A protein surface made of a β-strand and a neighbouring loop poses two chemical problems. The strand's backbone needs hydrogen-bond partners in the right register, while the loop's tyrosine and proline rings need side chains that fit against them. The target here is an Rhs family protein from Pseudomonadota, possibly just one domain of it, and the binder is a 65-residue miniprotein. All structures and effects on binding below come from computation, not experiment.

Target sequence: MGNSYPGPKLPDNIESAFENGIYTNRKLTQDEFSYKYHGVDNRTGRKYSWLTNKLYTSEDTLRQDLAIRHNWGVNITDVSKFRVPQGTWVSEGTAAAQGAGYPDGGYQAVISNIPDVWVTNTTGVPW

Starting binder: MDKDIEKFLLKQMKDFVENGKPIEISNVQVEILDGETEYKKGKPTRAIFEFKLPSGRTVKIEAKK

Here is the predicted structure of the unmutated complex.
């Protein structure tokens, strides 16, 4: 059992996705379900995975709520439900604002190197 | 003794928050029951942990900048 504290120190480009560069590392005391919106062949295998705590019905709302550098070469086609195990460090906070006239973003989380074995379900997005 | 362990833990957490030093507790027999850390612009600003001490008592310790 690892005693690595204080949890992850995120690199600058990941940190900048959080409002004012503020994020909290939280060690899970129980399994939690989270969602990842992704394209073909990038459900896992990425260094960093952005997760939501809710499902979205609109791509625009999803992108507004999350500080995702979207549209760099990958369409969002799927959503996967992950069971994140107790003891995992989750980095979370409010997504950085998306520009003038928009309110602050919604909840977002990031976890490094999530494995496929955590996936419980994958479906196409509803848009 | 619980007092010595608590003082050690608080010092570790203060060093993390003030100086960015990792919290190293492998040499003490404590269990982390809950924990959060906060970063702002690459620097730690707060840590709060709940520990179970060898005596069986729990203690919640917070350090912040």
């Amino acid at each position: 059992m690892g005693n690595s504290y204080p949890g992850p120190k995120l690199p600058d480009n990941i940190e900048s996705a959080f409002e004012n560069g503020i994020y909290t590392n939280r060690k899970l005391t129980q399994d939690e379900f989270s969602y990842k919106y992704h394209g073909v062949d990038n459900r896992t295998g990425r260094k960093y995975s952005w997760l939501t705590n809710k499902l979205y019905t609109s791509e625009d709302t999803l992108r507004q709520d999350l500080a995702i550098r979207h549209n760099w070469g990958v369409n969002i086609t799927d959503v996967s439900k992950f069971r994140v195990p107790q003891g995992t460090w989750v980095s979370e906070g409010t997504a950085a604002a998306q520009g003038a006239g928009y309110p602050d973003g919604g909840y977002q989380a990031v976890i490094s190197n999530i494995p496929d074995v955590w996936v419980t379900n994958t479906t196409g997005v509803p848009w | 003794m619980d007092k010595d362990i608590e003082k050690f833990l608080l010092k570790q957490m203060k060093d993390f928050v003030e100086n960015g030093k990792p919290i190293e507790i492998s040499n003490v027999q404590v269990e982390i029951l809950d924990g959060e850390t906060e970063y702002k612009k690459g620097k730690p600003t707060r840590a709060i942990f709940e520990f179970k001490l060898p005596s069986g008592r729990t203690v919640k310790i917070e350090a912040k900048k």

In the starting model, the binder's first strand pairs with the target's Y23 to K27, and its helix touches the target's P6. Mutations always refer to the binder. Each candidate is compared with the parent sequence, meaning the best design up to that point.

The first candidate combines E36D, E38R, K41F and G42A. E36 lies against target T24 and R26 and E38 against I22, while loop residues K41 and G42 hydrogen-bond through their backbones to target G21 and E15. The set is predicted to be damaging. No reliable binding pose emerges, so the cause is unclear.

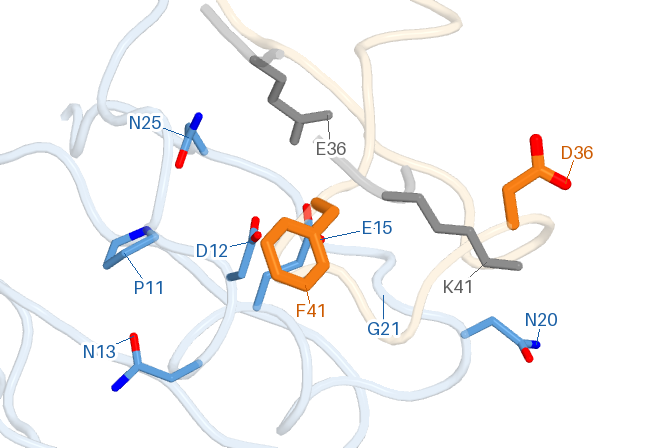
K41F and E36D overlaid on the parent's pose near target E15, G21 and N25, with old side chains gray, new ones orange and target residues blue. Dashes in these pictures mark polar contacts in a single prediction; the text goes by what most predictions agree on, which may be fewer bonds.

Next come D34P, T37V, E38Y and K41N. D34 touches target T29, T37 hydrogen-bonds to P6 and N25, and E38 and K41 meet I22 and G21. The prediction is again damaging, with no dependable pose. Proline lacks a backbone NH and may disturb the strand, though it is only one suspect.

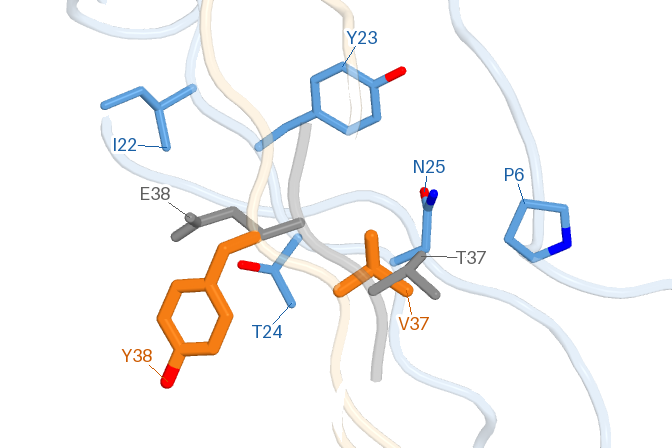
T37V and E38Y overlaid on the parent's pose near target P6, I22 and N25.

F16M and G35Y change a helix residue resting on target P6 and a strand residue backbone-bonded to K27. This pair is predicted to be damaging and leaves the placement uncertain. Either losing the phenyl ring or adding a bulky tyrosine could be responsible.

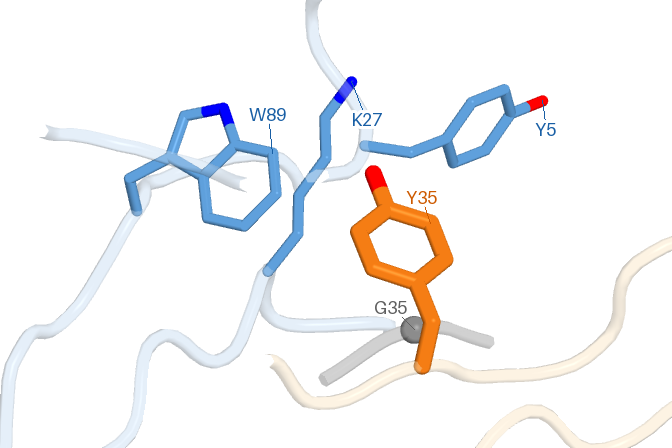
G35Y with target Y5, K27 and W89.

I32Y and E38D alter strand residues that contact target Y5 and I22. The model rates them damaging and cannot place the binder convincingly, leaving no contacts to explain why.

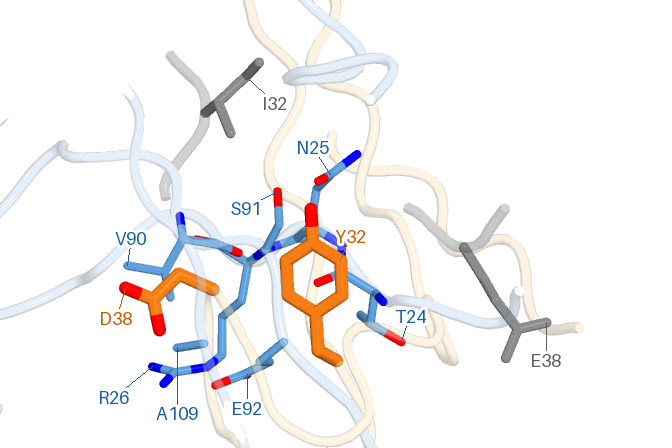
E38D and I32Y overlaid on the parent's pose near target T24, N25 and R26.

I23V shortens a loop residue that grazes target N3 and Y5, and E38K reverses the charge beside I22. Together they are predicted to be damaging. Without a trustworthy pose, their effects cannot be separated.

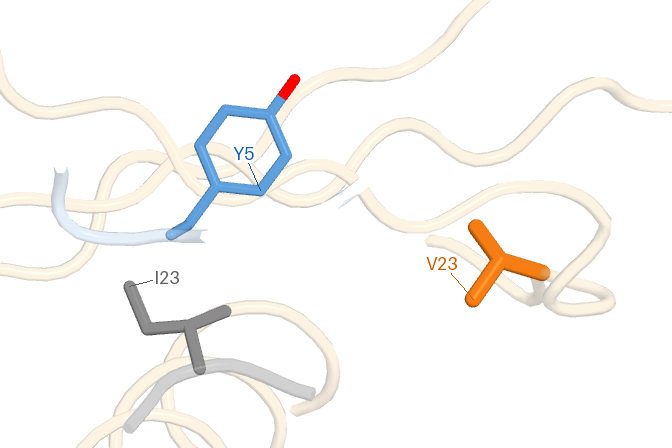
I23V overlaid on the parent's pose beside target Y5.

D34R and T37F replace the aspartate on target T29 and the threonine bonded to P6 and N25. A damaging effect is predicted, and the pose is unresolved. Phenylalanine may be too large for the space threonine occupies.

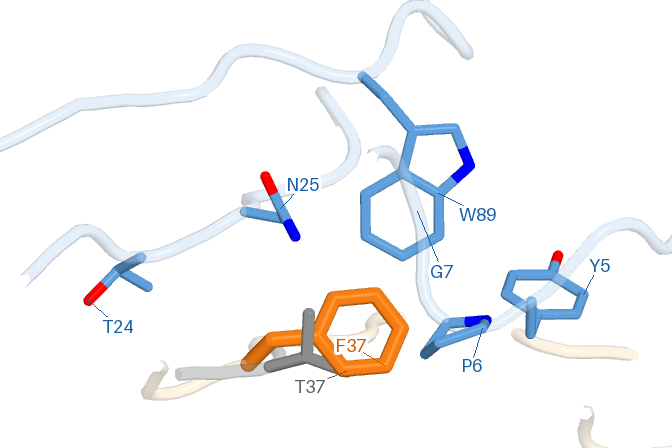
T37F overlaid on the parent's pose near target Y5, P6 and N25.

Another candidate carries F16M, I32R, L33V and D34Q. F16 sits on target P6, I32 on Y5 and D34 on T29, which L33 also brushes. These are computed to be damaging, with no credible pose. Stripping hydrophobic cover from the target loop is a possible cause.

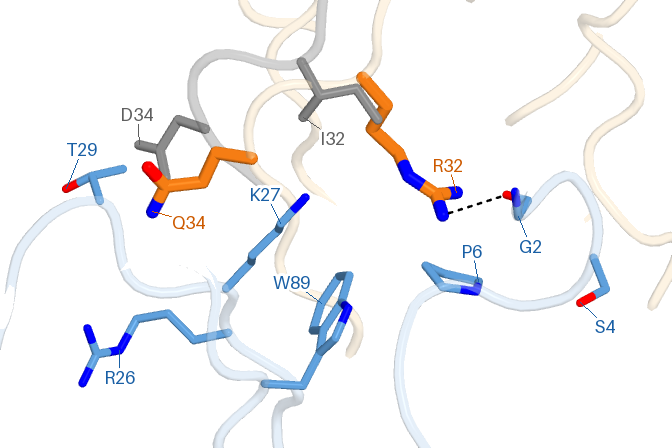
I32R and D34Q with target S4, P6, R26 and T29.

D34N, T37V, E38Q and Y39M all fall along the binder's first strand. The first three positions meet target T29, P6 and N25, and I22 respectively, while Y39 touches K9 and Y23. The combination is predicted to be strongly advantageous and becomes the parent sequence.

N34 and Q38 keep their neighbours. V37 gives up threonine's side-chain hydrogen bonds but retains backbone pairing with target N25, and M39 stays paired with Y23. Both lie against target P6, as binder P44 now does, although binder positions 35, 41 and 42 lose hydrogen bonds. A less polar, less acidic strand may suit this surface, but no single mutation can be credited.

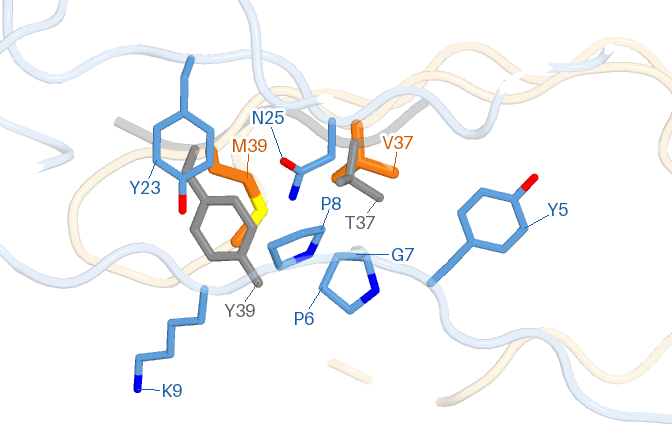
Y39M and T37V with target P6, K9, Y23 and N25.

E24N changes a loop residue with no lasting target contact, and G35Q adds a side chain where glycine now only skims target Y5 and N25 to K27. The predicted effect is highly advantageous, and both are carried forward.

Q35 restores the backbone bond to target K27 and lies against K27 and W89, while N24 grazes the target's first residues. Binder I23 now pairs with target S4 and covers P6, which M39 and P44 leave, and G42 regains its bond to E15. Glutamine favors strand geometry more than glycine does, which may help secure the pairing.

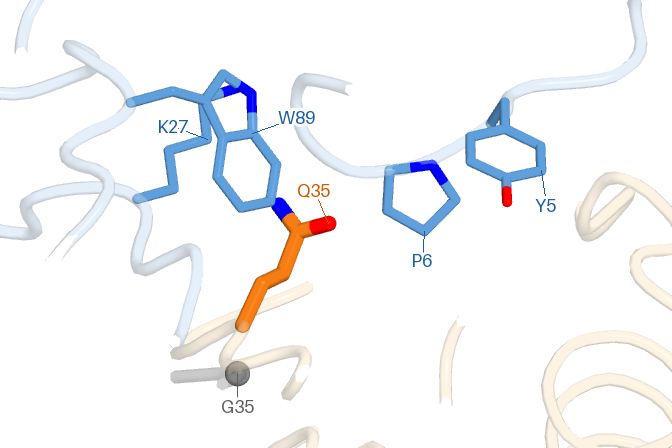
G35Q with target Y5, P6, K27 and W89.

G20D and N34W replace a loop glycine barely reaching target Y5 and a strand asparagine barely reaching K27 and T29. They are predicted to be advantageous, giving a new parent sequence.

D20 rests against target Y5, hydrogen-bonds to it and forms a salt bridge with K9. W34 spreads over target R26 and T29, taking over the R26 contact from E36, and binder P22 settles on Y5. An acid complements lysine and an indole suits arginine's broad side chain, so both mutations plausibly contribute.

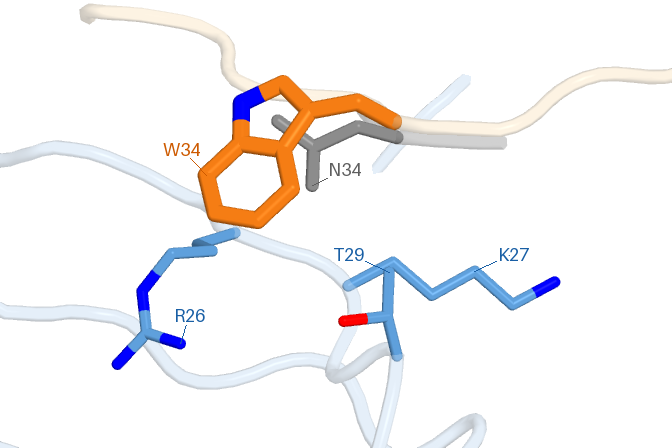
N34W with target R26, K27 and T29.

E36K and V37T change the glutamate on target T24 and the valine paired with N25. The prediction is severely damaging. T37 keeps the pairing and K36 reaches target R26, but W34 loses its packing and Q35 its backbone bond. A positive charge beside arginine may unsettle this end of the strand, although threonine could share the blame.

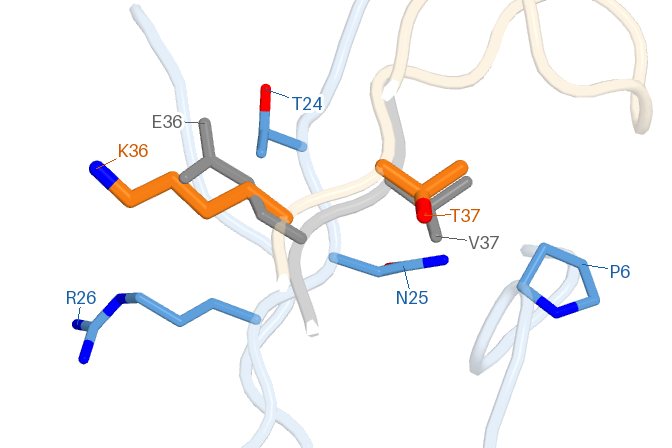
V37T and E36K with target P6, T24, N25 and R26.

K21Q and E36Y replace a loop lysine skimming target Y5 and that same glutamate on T24. This candidate is predicted to be damaging. Q21 still hardly touches, while Y36 extends to target R26, and the same W34 and Q35 interactions disappear. The repeated loss suggests that these replacements at 36 compete with W34 for the arginine.

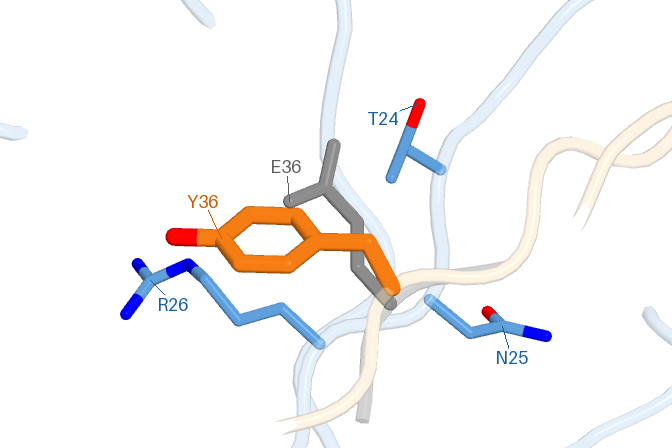
E36Y with target T24, N25 and R26.

P22L and W34E remove the proline on target S4 and Y5 and the tryptophan on R26 and T29. The model finds this very damaging. L22 keeps proline's contacts and adds target N3, but E34 scarcely reaches T29, and G42 loses a bond to K9. Lost aromatic packing is a likely contributor, and glutamate forms no compensating salt bridge with R26.

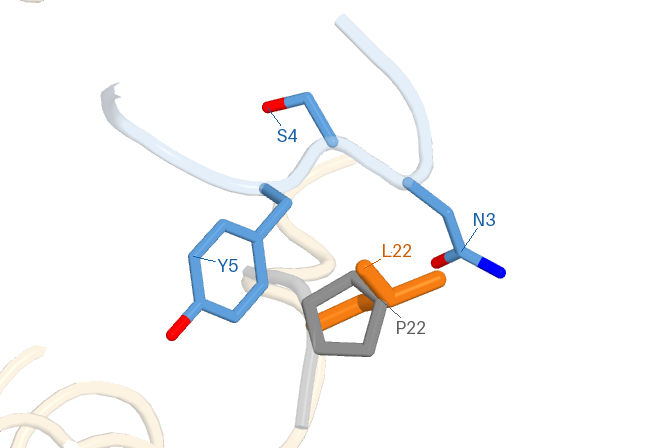
P22L with target N3, S4 and Y5.

F16Y and I23L are conservative changes to the phenylalanine on target Y5 and P6 and the isoleucine on S4 and P6. They are predicted to be damaging. Both new residues keep those contacts, yet D20 loses its hold on target Y5 and K9. Small shape changes may be enough to shift the binder's loop.

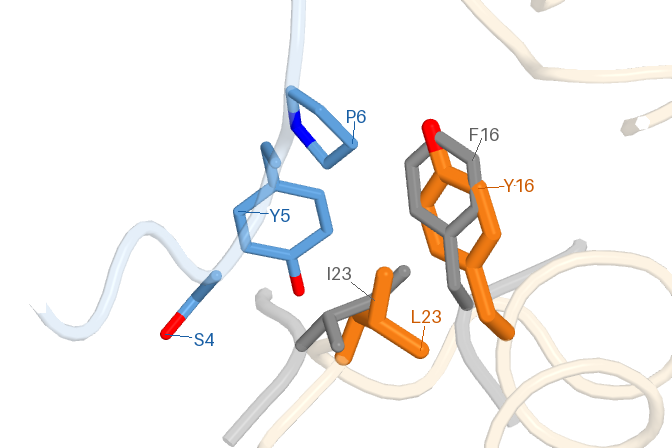
I23L and F16Y with target S4, Y5 and P6.

I23H, I25T, V37I and M39W come next. I23 meets target S4 and P6, I25 brushes G2, and V37 and M39 pair with N25 and Y23. A heavily damaging effect is predicted, and no convincing pose remains. Disturbing loop and strand together may be too much, but there are no contacts to confirm it.

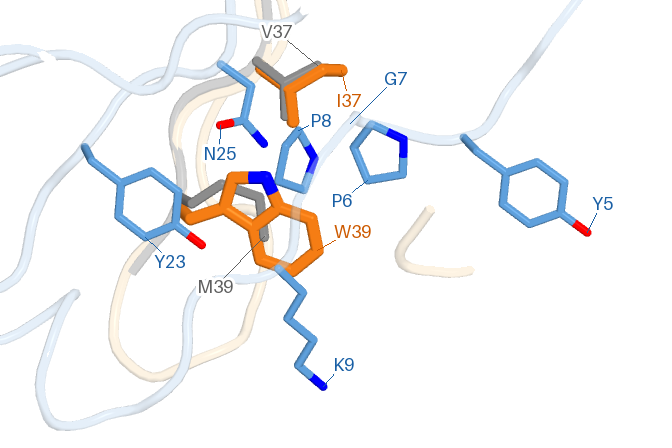
M39W and V37I with target P6, K9, Y23 and N25.

P22S and S26G alter the proline on target S4 and Y5 and a loop serine grazing M1 and G2. The pair is computed to be damaging. Neither new residue holds a steady contact, perhaps because both make the loop more flexible.

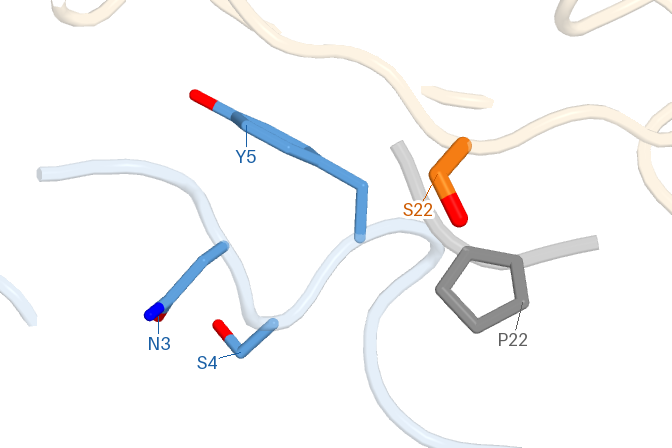
P22S with target N3, S4 and Y5.

P22S also appears with E36N, M39W and K40Y, the latter three replacing residues on target T24, Y23 and I22. This set is predicted to be strongly damaging. W39 keeps its pairing and gains target P6, P8 and K9, N36 adds R26, and Y40 stays on I22. However, S22 disengages and D20 loses Y5 and K9. The extra contacts apparently do not make up for the loosened loop.

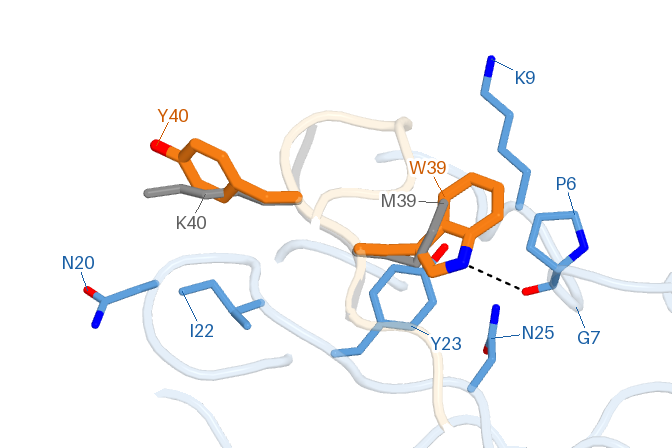
M39W and K40Y with target P6, K9, I22 and Y23.

F16Y with I23N revisits the two binder residues covering target P6. The predicted result is severely damaging. Neither replacement stays in contact, D20 lets go, and binder E6 now meets target Y5, suggesting a shifted pose. Since F16Y is less costly alongside leucine, position 23 probably needs a hydrophobic side chain.

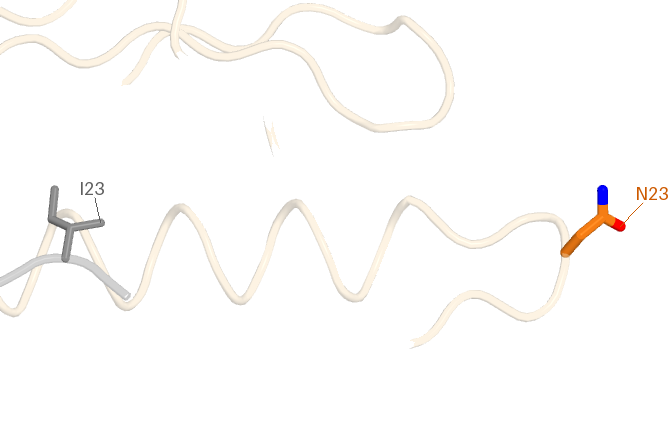
I23N with the parent binder overlaid on the new pose and no target residues drawn.

The best design overall carries G20D, E24N, D34W, G35Q, T37V, E38Q and Y39M. It is predicted to bind far better than the starting binder, with a confidently modelled interface.

Final binder: MDKDIEKFLLKQMKDFVENDKPINISNVQVEILWQEVQMKKGKPTRAIFEFKLPSGRTVKIEAKK

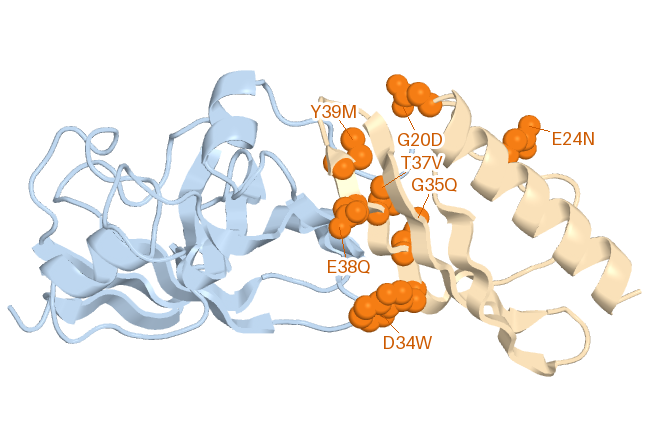
The final complex, with the target pale blue, the binder pale orange and side chains changed from the start as orange spheres.

For this target, the predictions favor a binder that engages strand and loop together. Along the strand, binder Q35, V37 and M39 pair backbone to backbone with target K27, N25 and Y23. The favored side chains are a large aromatic at 34 over target R26 and T29, glutamine at 35 against W89, glutamate at 36 on T24, and modest nonpolar residues at 37 and 39. At the target loop, the models favor F16, P22 and I23 as hydrophobic cover for Y5 and P6, with an acid at 20 bridging Y5 and K9.

They disfavor polar replacements at binder positions 22 and 23, lysine or tyrosine at 36, tryptophan at 39, and changes that dislodge D20 or W34. Because every candidate carries several mutations, these single-position preferences remain inferences.